# Side-chain requirements of a minibinder against a Streptomyces carrier domain-containing protein

The target was a carrier domain-containing protein from Streptomyces.

Target sequence: MNSRDDITAVVHDTLNEILKDAEFDPVSFTGAERITDIGFTSLLLARLIIQLEAALGADPFEERYVVSDIRTVDELIDAYRQTLQASAVG

Starting minibinder sequence: SDKVIALITELGNAKAEDKPAVYQELGKTILREELTEGELTTAVQAFAKVNGVSADDVFDILKDGTMEEKKKRFAKIVKVFKEQHVAALEANN

A model of the two together, with the target as the first chain:
């Protein structure tokens, strides 16, 4: 996963996959959307984090970030980008 | 072992301000202890009940993988619930 645009696409697609499984319409994300406002709290948020780890190979919330400090879709994307960059240290 | 179930019971009985420490110990204990499939099933049902969520929805997150992979996912669920509980406590203060 090489660019912020690639990470953005994965995050948007995963959000919409979970929304679809919950029988909601897909969203065209600007990045300013608050994650809790679109319904990702508690278990759905946990599902999101677990699915993103499978897709991107990183879990920002294991050590680097506190879940409640990430409020918007763009902040979520940046958390994964920063965690993936840190994993590439060498 | 019975340690995971005991911590979920403690979580359900703990005062709101004490729950974060119980959540944290629960997540650690899930990762540390050997669990059978039956013990995992019982733990998920108990956790879902205490937290007012669907056990089936929790099982959907855990359904694929080895026992170690399921335990890691369960511990991540616990951590998210802990952090949301902490955020809720802070919002009320």
């Amino acid at each position: 996963m090489n660019s912020r645009d690639d990470i953005t696409a994965v995050v948007h697609d995963t959000l919409n996959e979970i929304l679809k499984d919950a029988e909601f319409d897909p969203v065209s994300f600007t990045g300013a959307e608050r994650i809790t406002d679109i319904g990702f709290t508690s278990l759905l948020l946990a599902r999101l984090i677990i699915q993103l780890e499978a897709a991107l190979g990183a879990d920002p919330f294991e050590e680097r970030y506190v879940v409640s400090d990430i409020r918007t879709v763009d902040e979520l994307i940046d958390a994964y980008r920063q965690t993936l960059q840190a994993s590439a240290v060498g | 072992s019975d340690k995971v179930i005991a911590l979920i019971t403690e979580l359900g009985n703990a005062k709101a301000e004490d729950k974060p420490a119980v959540y944290q110990e629960l997540g650690k204990t899930i990762l540390r202890e050997e669990l059978t499939e039956g013990e995992l099933t019982t733990a998920v049902q108990a956790f879902a009940k205490v937290n007012g969520v669907s056990a089936d929805d929790v099982f959907d997150i855990l359904k694929d993988g080895t026992m170690e992979e399921k335990k890691k996912r369960f511990a991540k669920i616990v951590k998210v619930f802990k952090e949301q509980h902490v955020a809720a406590l802070e919002a009320n203060n």

All structures and binding outcomes described here were predicted by computation rather than measured.

## Helix 5 and the target's helical face

The first variant carried E83->L in binder helix 5, where the glutamate had rested against target V66 and V67 and hydrogen-bonded to the V67 backbone. The mutation was likely a setback relative to the starting design, which remained the template, the best design so far. Leucine touched target F61 and V67, but its side chain cannot form hydrogen bonds, which may explain the loss.

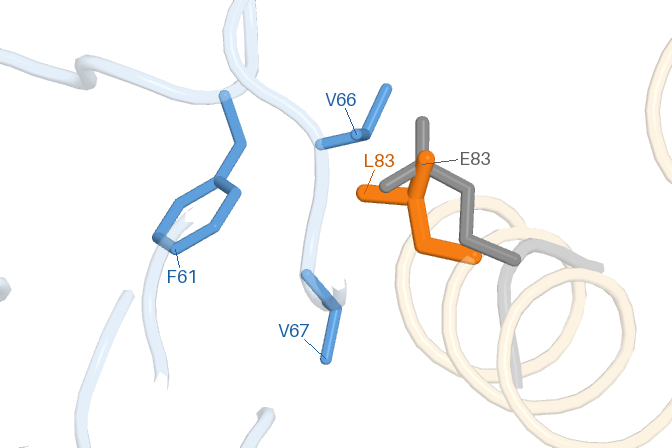
E83->L beside target F61, V66 and V67, with the old side chain in gray, the new one in orange and target residues in blue. Only one of the repeated predictions is pictured each time, with dashes for its possible hydrogen bonds; the text goes by what most predictions agree on, which may be fewer bonds.

D57->N + V80->L altered a helix 4 aspartate that grazed target L43 and R47, and a helix 5 valine seated on target S42, L45 and A46. The pair was predicted to leave binding about unchanged and was not kept. The N57 backbone hydrogen-bonded to target R47, while L80 met target A46, I49 and V67, so contacts appeared to have been traded without net benefit.

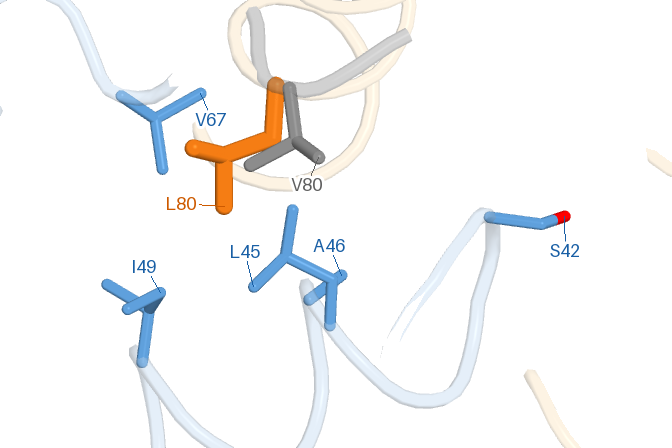
V80->L with target S42, L45, A46, I49 and V67.

I77->E replaced a helix 5 isoleucine that lay against target L43 and A46. This variant showed greatly reduced binding in the prediction. It could not be placed reliably on the target, so its contacts were unknown, but burying a carboxylate against nonpolar side chains would be expected to be costly.

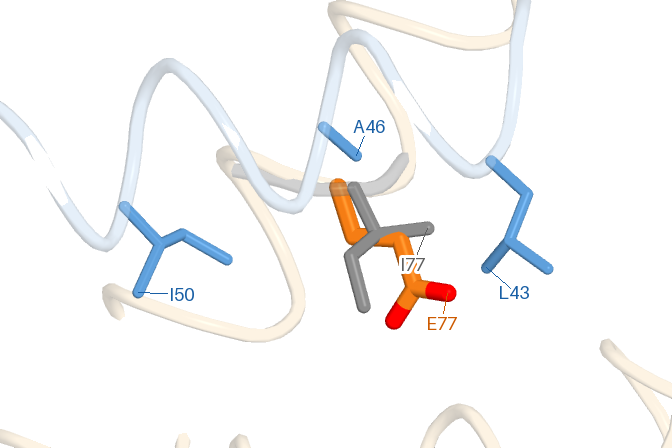
I77->E with target L43, A46 and I50.

R73->Y substituted an aromatic ring for the helix 5 arginine that leaned on target I50. The mutation was likely a wash, and the template stood. Tyrosine retained that contact, and binder K72 gained a salt bridge to target E53. Position 73 seemed to supply packing surface more than a necessary charge.

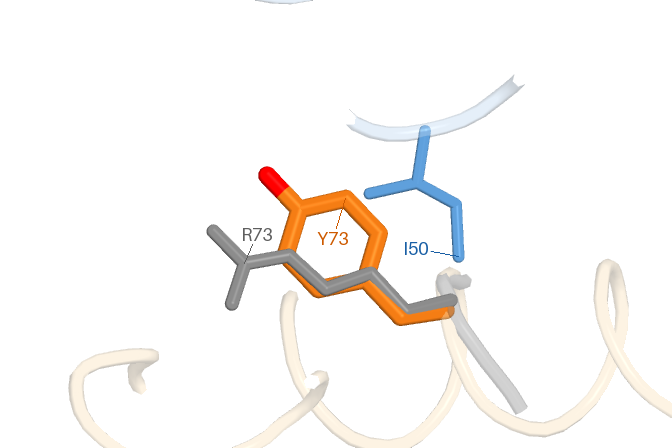
R73->Y beside target I50.

R73->G + K76->R changed the same arginine along with a lysine one turn away, which touched target I50 and formed salt bridges with target E53 and D59. Together they were predicted to weaken binding severely. R76 preserved the lysine's contacts and added target I49, whereas G73 scarcely reached I50. Lost packing and glycine's poor helix propensity were plausible causes, although neither mutation was tested alone.

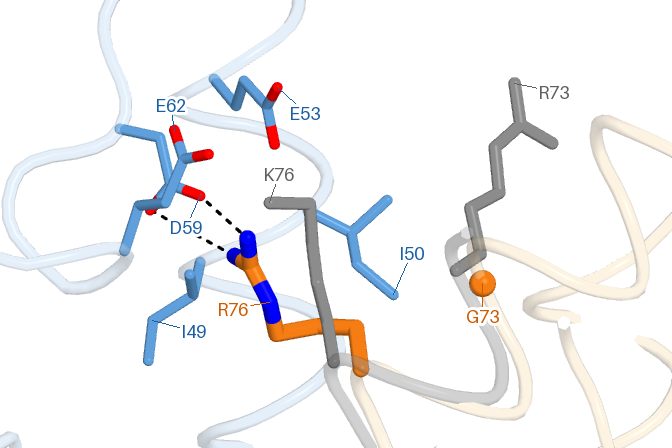
R73->G + K76->R with target I49, I50, E53, D59 and E62.

## Helix 4 and the neighboring contacts of helix 5

S54->M + V58->G involved a binder loop serine at the fringe of target L43 and a helix 4 valine packed against that leucine. The variant showed much weaker predicted binding. Both new residues only brushed the target, and binder I61 and I77 also lost their hold on L43, although binder F59 gained one. Removing the valine may have loosened this hydrophobic cluster, but a contribution from methionine could not be excluded.

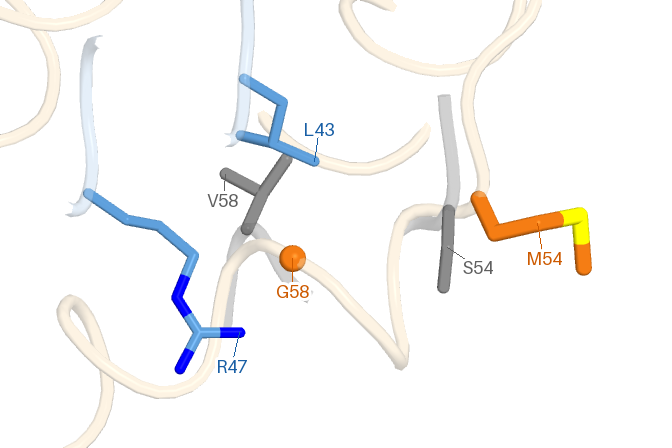
S54->M + V58->G near target L43 and R47, with the old binder superimposed on the new pose.

K79->E + E83->G replaced two helix 5 residues that hydrogen-bonded to the target backbone, K79 at F61 and E62, and E83 at V67. The combination was likely a step backward. E79 made no lasting contact, and G83 merely skimmed target S68. The loss of backbone hydrogen bonds was a reasonable explanation, consistent with E83->L, though the share of each mutation was unresolved.

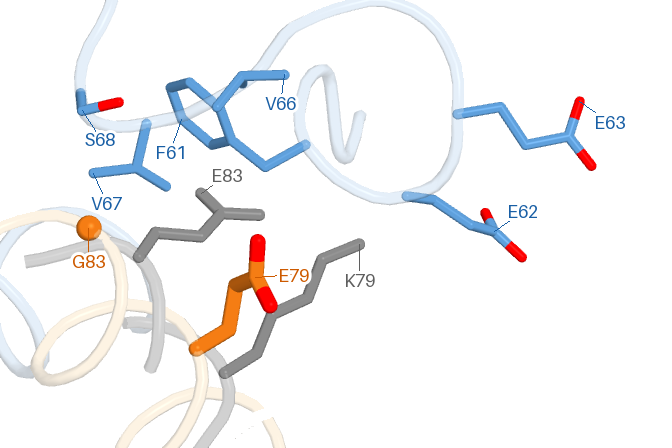
K79->E + E83->G with target F61, E62, E63, V66, V67 and S68.

V80->F returned to the valine that sat on target S42, L45 and A46. It was predicted to weaken binding sharply. Phenylalanine contacted target A46, I49 and V67, just as the tolerated leucine had, so the contacts alone did not explain the difference. The rigid ring may have been too bulky for helix 5 to seat well.

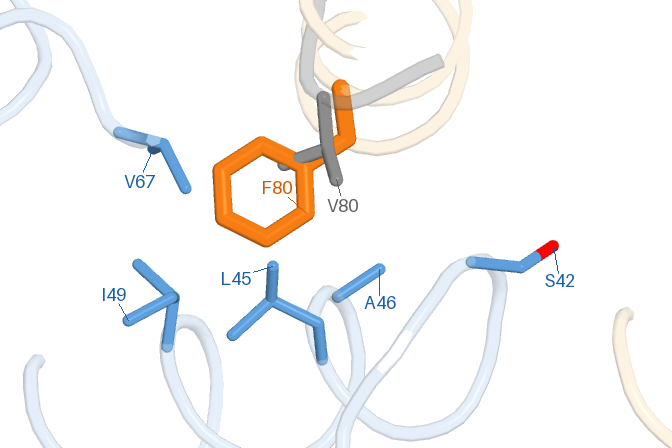
V80->F with target S42, L45, A46, I49 and V67.

V58->I + D60->E enlarged two helix 4 residues, the valine on target L43 and an aspartate in marginal contact with target R47. This variant showed essentially unchanged binding in the model and was set aside. I58 still packed against L43, while E60 had no stable partner. Set beside the glycine variant, this suggested that either branched aliphatic residue could serve at position 58.

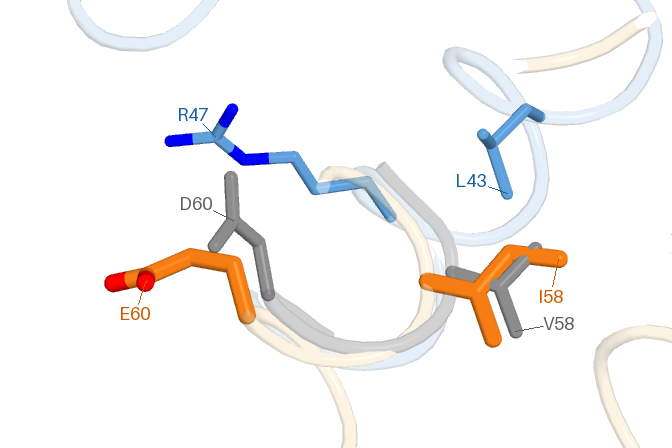
V58->I + D60->E with target L43 and R47.

K76->E reversed the charge of the lysine that lay on target I50 and paired with target E53 and D59. It was likely a major setback. Glutamate still touched I50, but the salt bridges were gone and its charge sat near D59. Binder K79 also lost its hydrogen bond to the target E62 backbone. Repulsion had probably replaced attraction at this acidic patch.

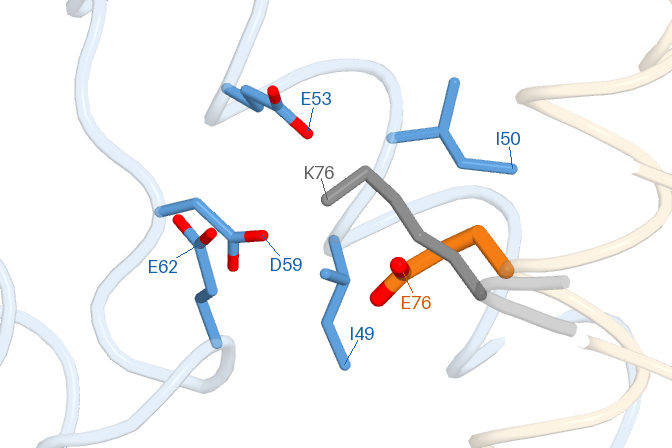
K76->E with target I49, I50, E53, D59 and E62.

## The periphery and the later turns of helix 5

D2->S + F59->L changed a loop residue near the binder's amino terminus and a residue of helix 4, neither in sustained contact with the target. The pair was predicted to strengthen binding, and this variant became the template. Neither new residue engaged the target, so the contacts offered no explanation. An indirect effect on the binder's fold was possible, but neither mutation could be credited individually.

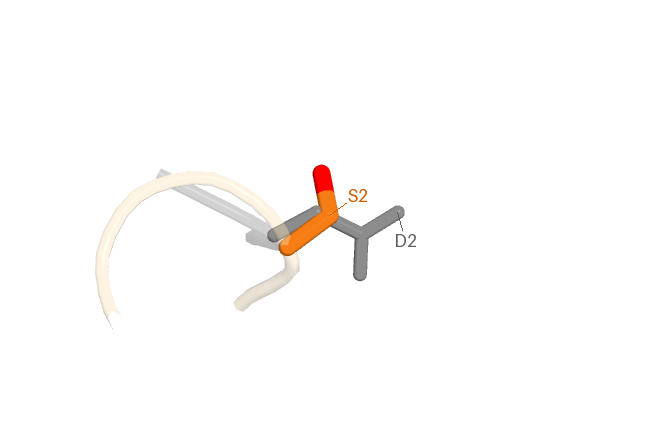
D2->S, with no target residue near enough to be drawn.

On this template, K79->Y + F81->A replaced the lysine bonded to the target F61 and E62 backbone and a helix 5 phenylalanine covering target S42 and L43. The variant showed far poorer predicted binding. Neither replacement held a steady contact, and binder E83 lost both its packing on target V66 and its hydrogen bond to V67. Several neighboring points of attachment seemed to have failed together.

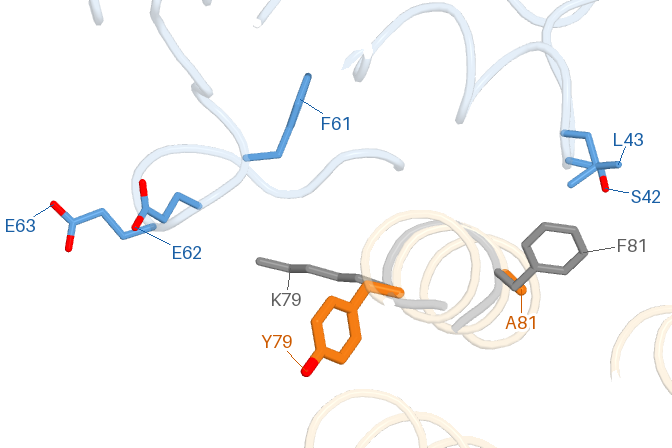
K79->Y + F81->A with target S42, L43, F61, E62 and E63.

F81->K changed only the phenylalanine over target S42 and L43. The mutation was likely a severe loss. Lysine hydrogen-bonded to S42 but no longer packed on L43, and binder K72 paired with target E53. These polar gains apparently could not replace the ring's hydrophobic contact.

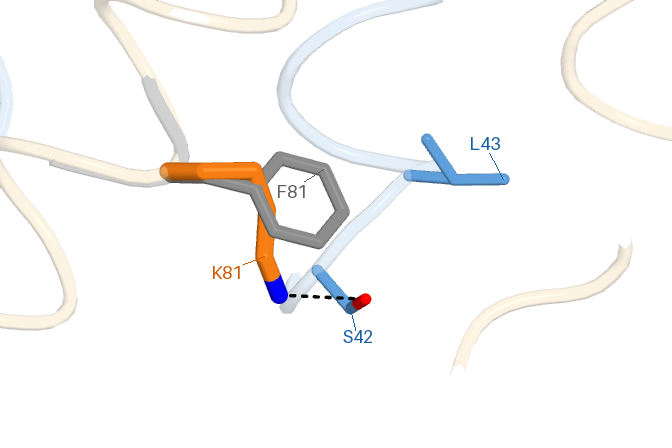
F81->K with target S42 and L43.

Q84->M replaced a helix 5 glutamine that hydrogen-bonded to the backbone of target S42. It was predicted to strengthen binding and joined D2->S + F59->L in the template. Methionine lay against target S42, L45, V67 and S68, and binder V53 picked up contact with target L43. The flexible, nonpolar side chain probably filled this site well enough to outweigh the lost hydrogen bond.

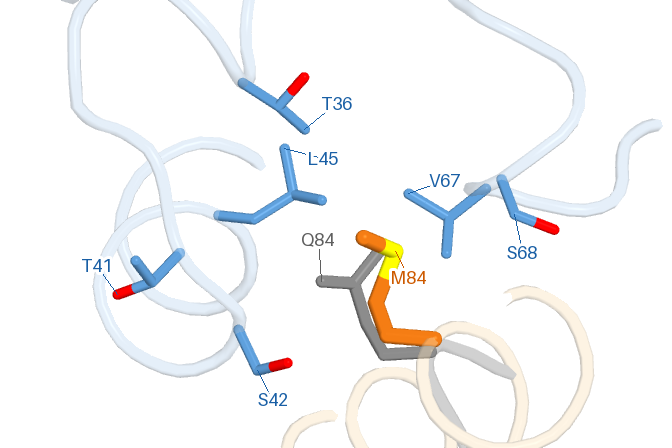
Q84->M with target T36, T41, S42, L45, V67 and S68.

T36->S + A88->E altered a binder loop threonine and a helix 5 alanine, both lacking persistent target contacts. The variant showed about the same computed binding and was not carried forward. The new residues likewise stayed clear of the target, which presumably explained their lack of effect.

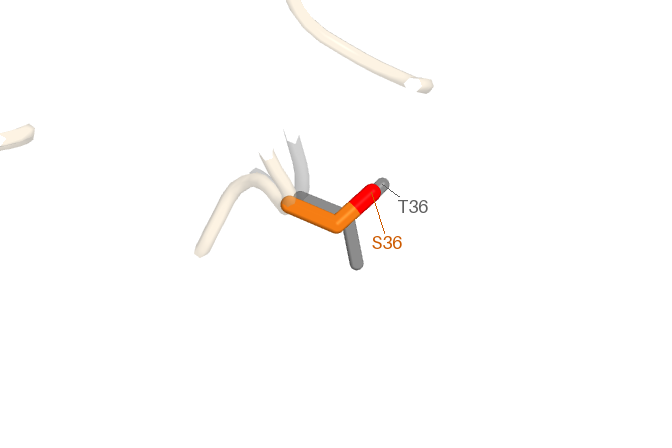
T36->S in the binder, with no target residue near enough to be drawn.

K72->R + M84->Q changed a helix 5 lysine without a stable target partner and the methionine lodged among target S42, L45, V67 and S68. The pair was likely a setback, and the template retained M84. R72 made no steady contact, and glutamine packed only against target L45. Because Q84->M had been favorable alone, its reversal was the more probable cause.

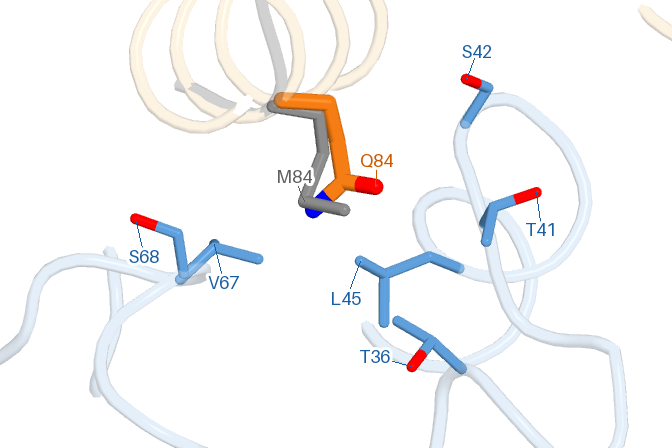
M84->Q with target T36, T41, S42, L45, V67 and S68.

F81->Y + E83->R modified the phenylalanine on target S42 and L43 and the glutamate that engaged target V66 and V67. The mutations were predicted to weaken binding greatly. Y81 kept only the S42 contact, and R83 hardly reached V67, losing the backbone hydrogen bond. Binder V53, D57 and I61 also lost contacts with target L43, R47 and I50, respectively. Either mutation, or both, could have unsettled the interface.

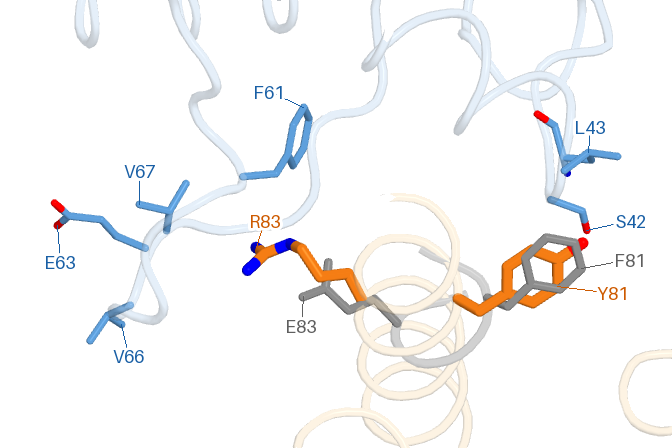
F81->Y + E83->R with target S42, L43, F61, E63, V66 and V67.

## The interface as a whole

The best design carried D2->S + F59->L + Q84->M. It was predicted to bind far better than the starting design, with a confidently modelled interface.

Final sequence: SSKVIALITELGNAKAEDKPAVYQELGKTILREELTEGELTTAVQAFAKVNGVSADDVLDILKDGTMEEKKKRFAKIVKVFKEMHVAALEANN

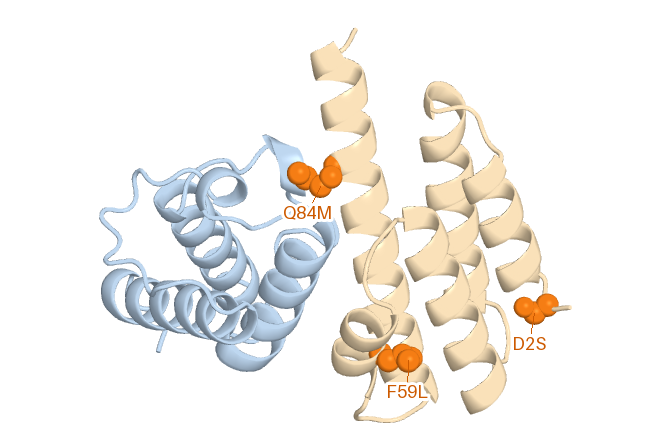
The final complex, with the target in pale blue, the binder in pale orange and side chains that differ from the start as orange spheres.

The predictions favored a hydrophobic center in which binder V53, V58, I61 and F81 surrounded target L43, while binder I77 and V80 covered target A46. Valine or isoleucine suited position 58, and valine or leucine position 80, although both alternatives were tested alongside a second mutation. Arginine or tyrosine at position 73 packed against target I50, and methionine was preferred to glutamine at position 84. Around this center, the predictions favored a positive charge at position 76 facing target E53 and D59, and side chains at 79 and 83 able to hydrogen-bond to the target backbone. Binder D57 and D60 also engaged target R47 in the final model, though their importance was not established.

The predictions argued against charged residues at binder positions 77 and 81, phenylalanine at 80, an acid at 76 and leucine at 83. Glycine at 58, 73 or 83 also appeared best avoided, with the caveat that each was tested only as part of a pair.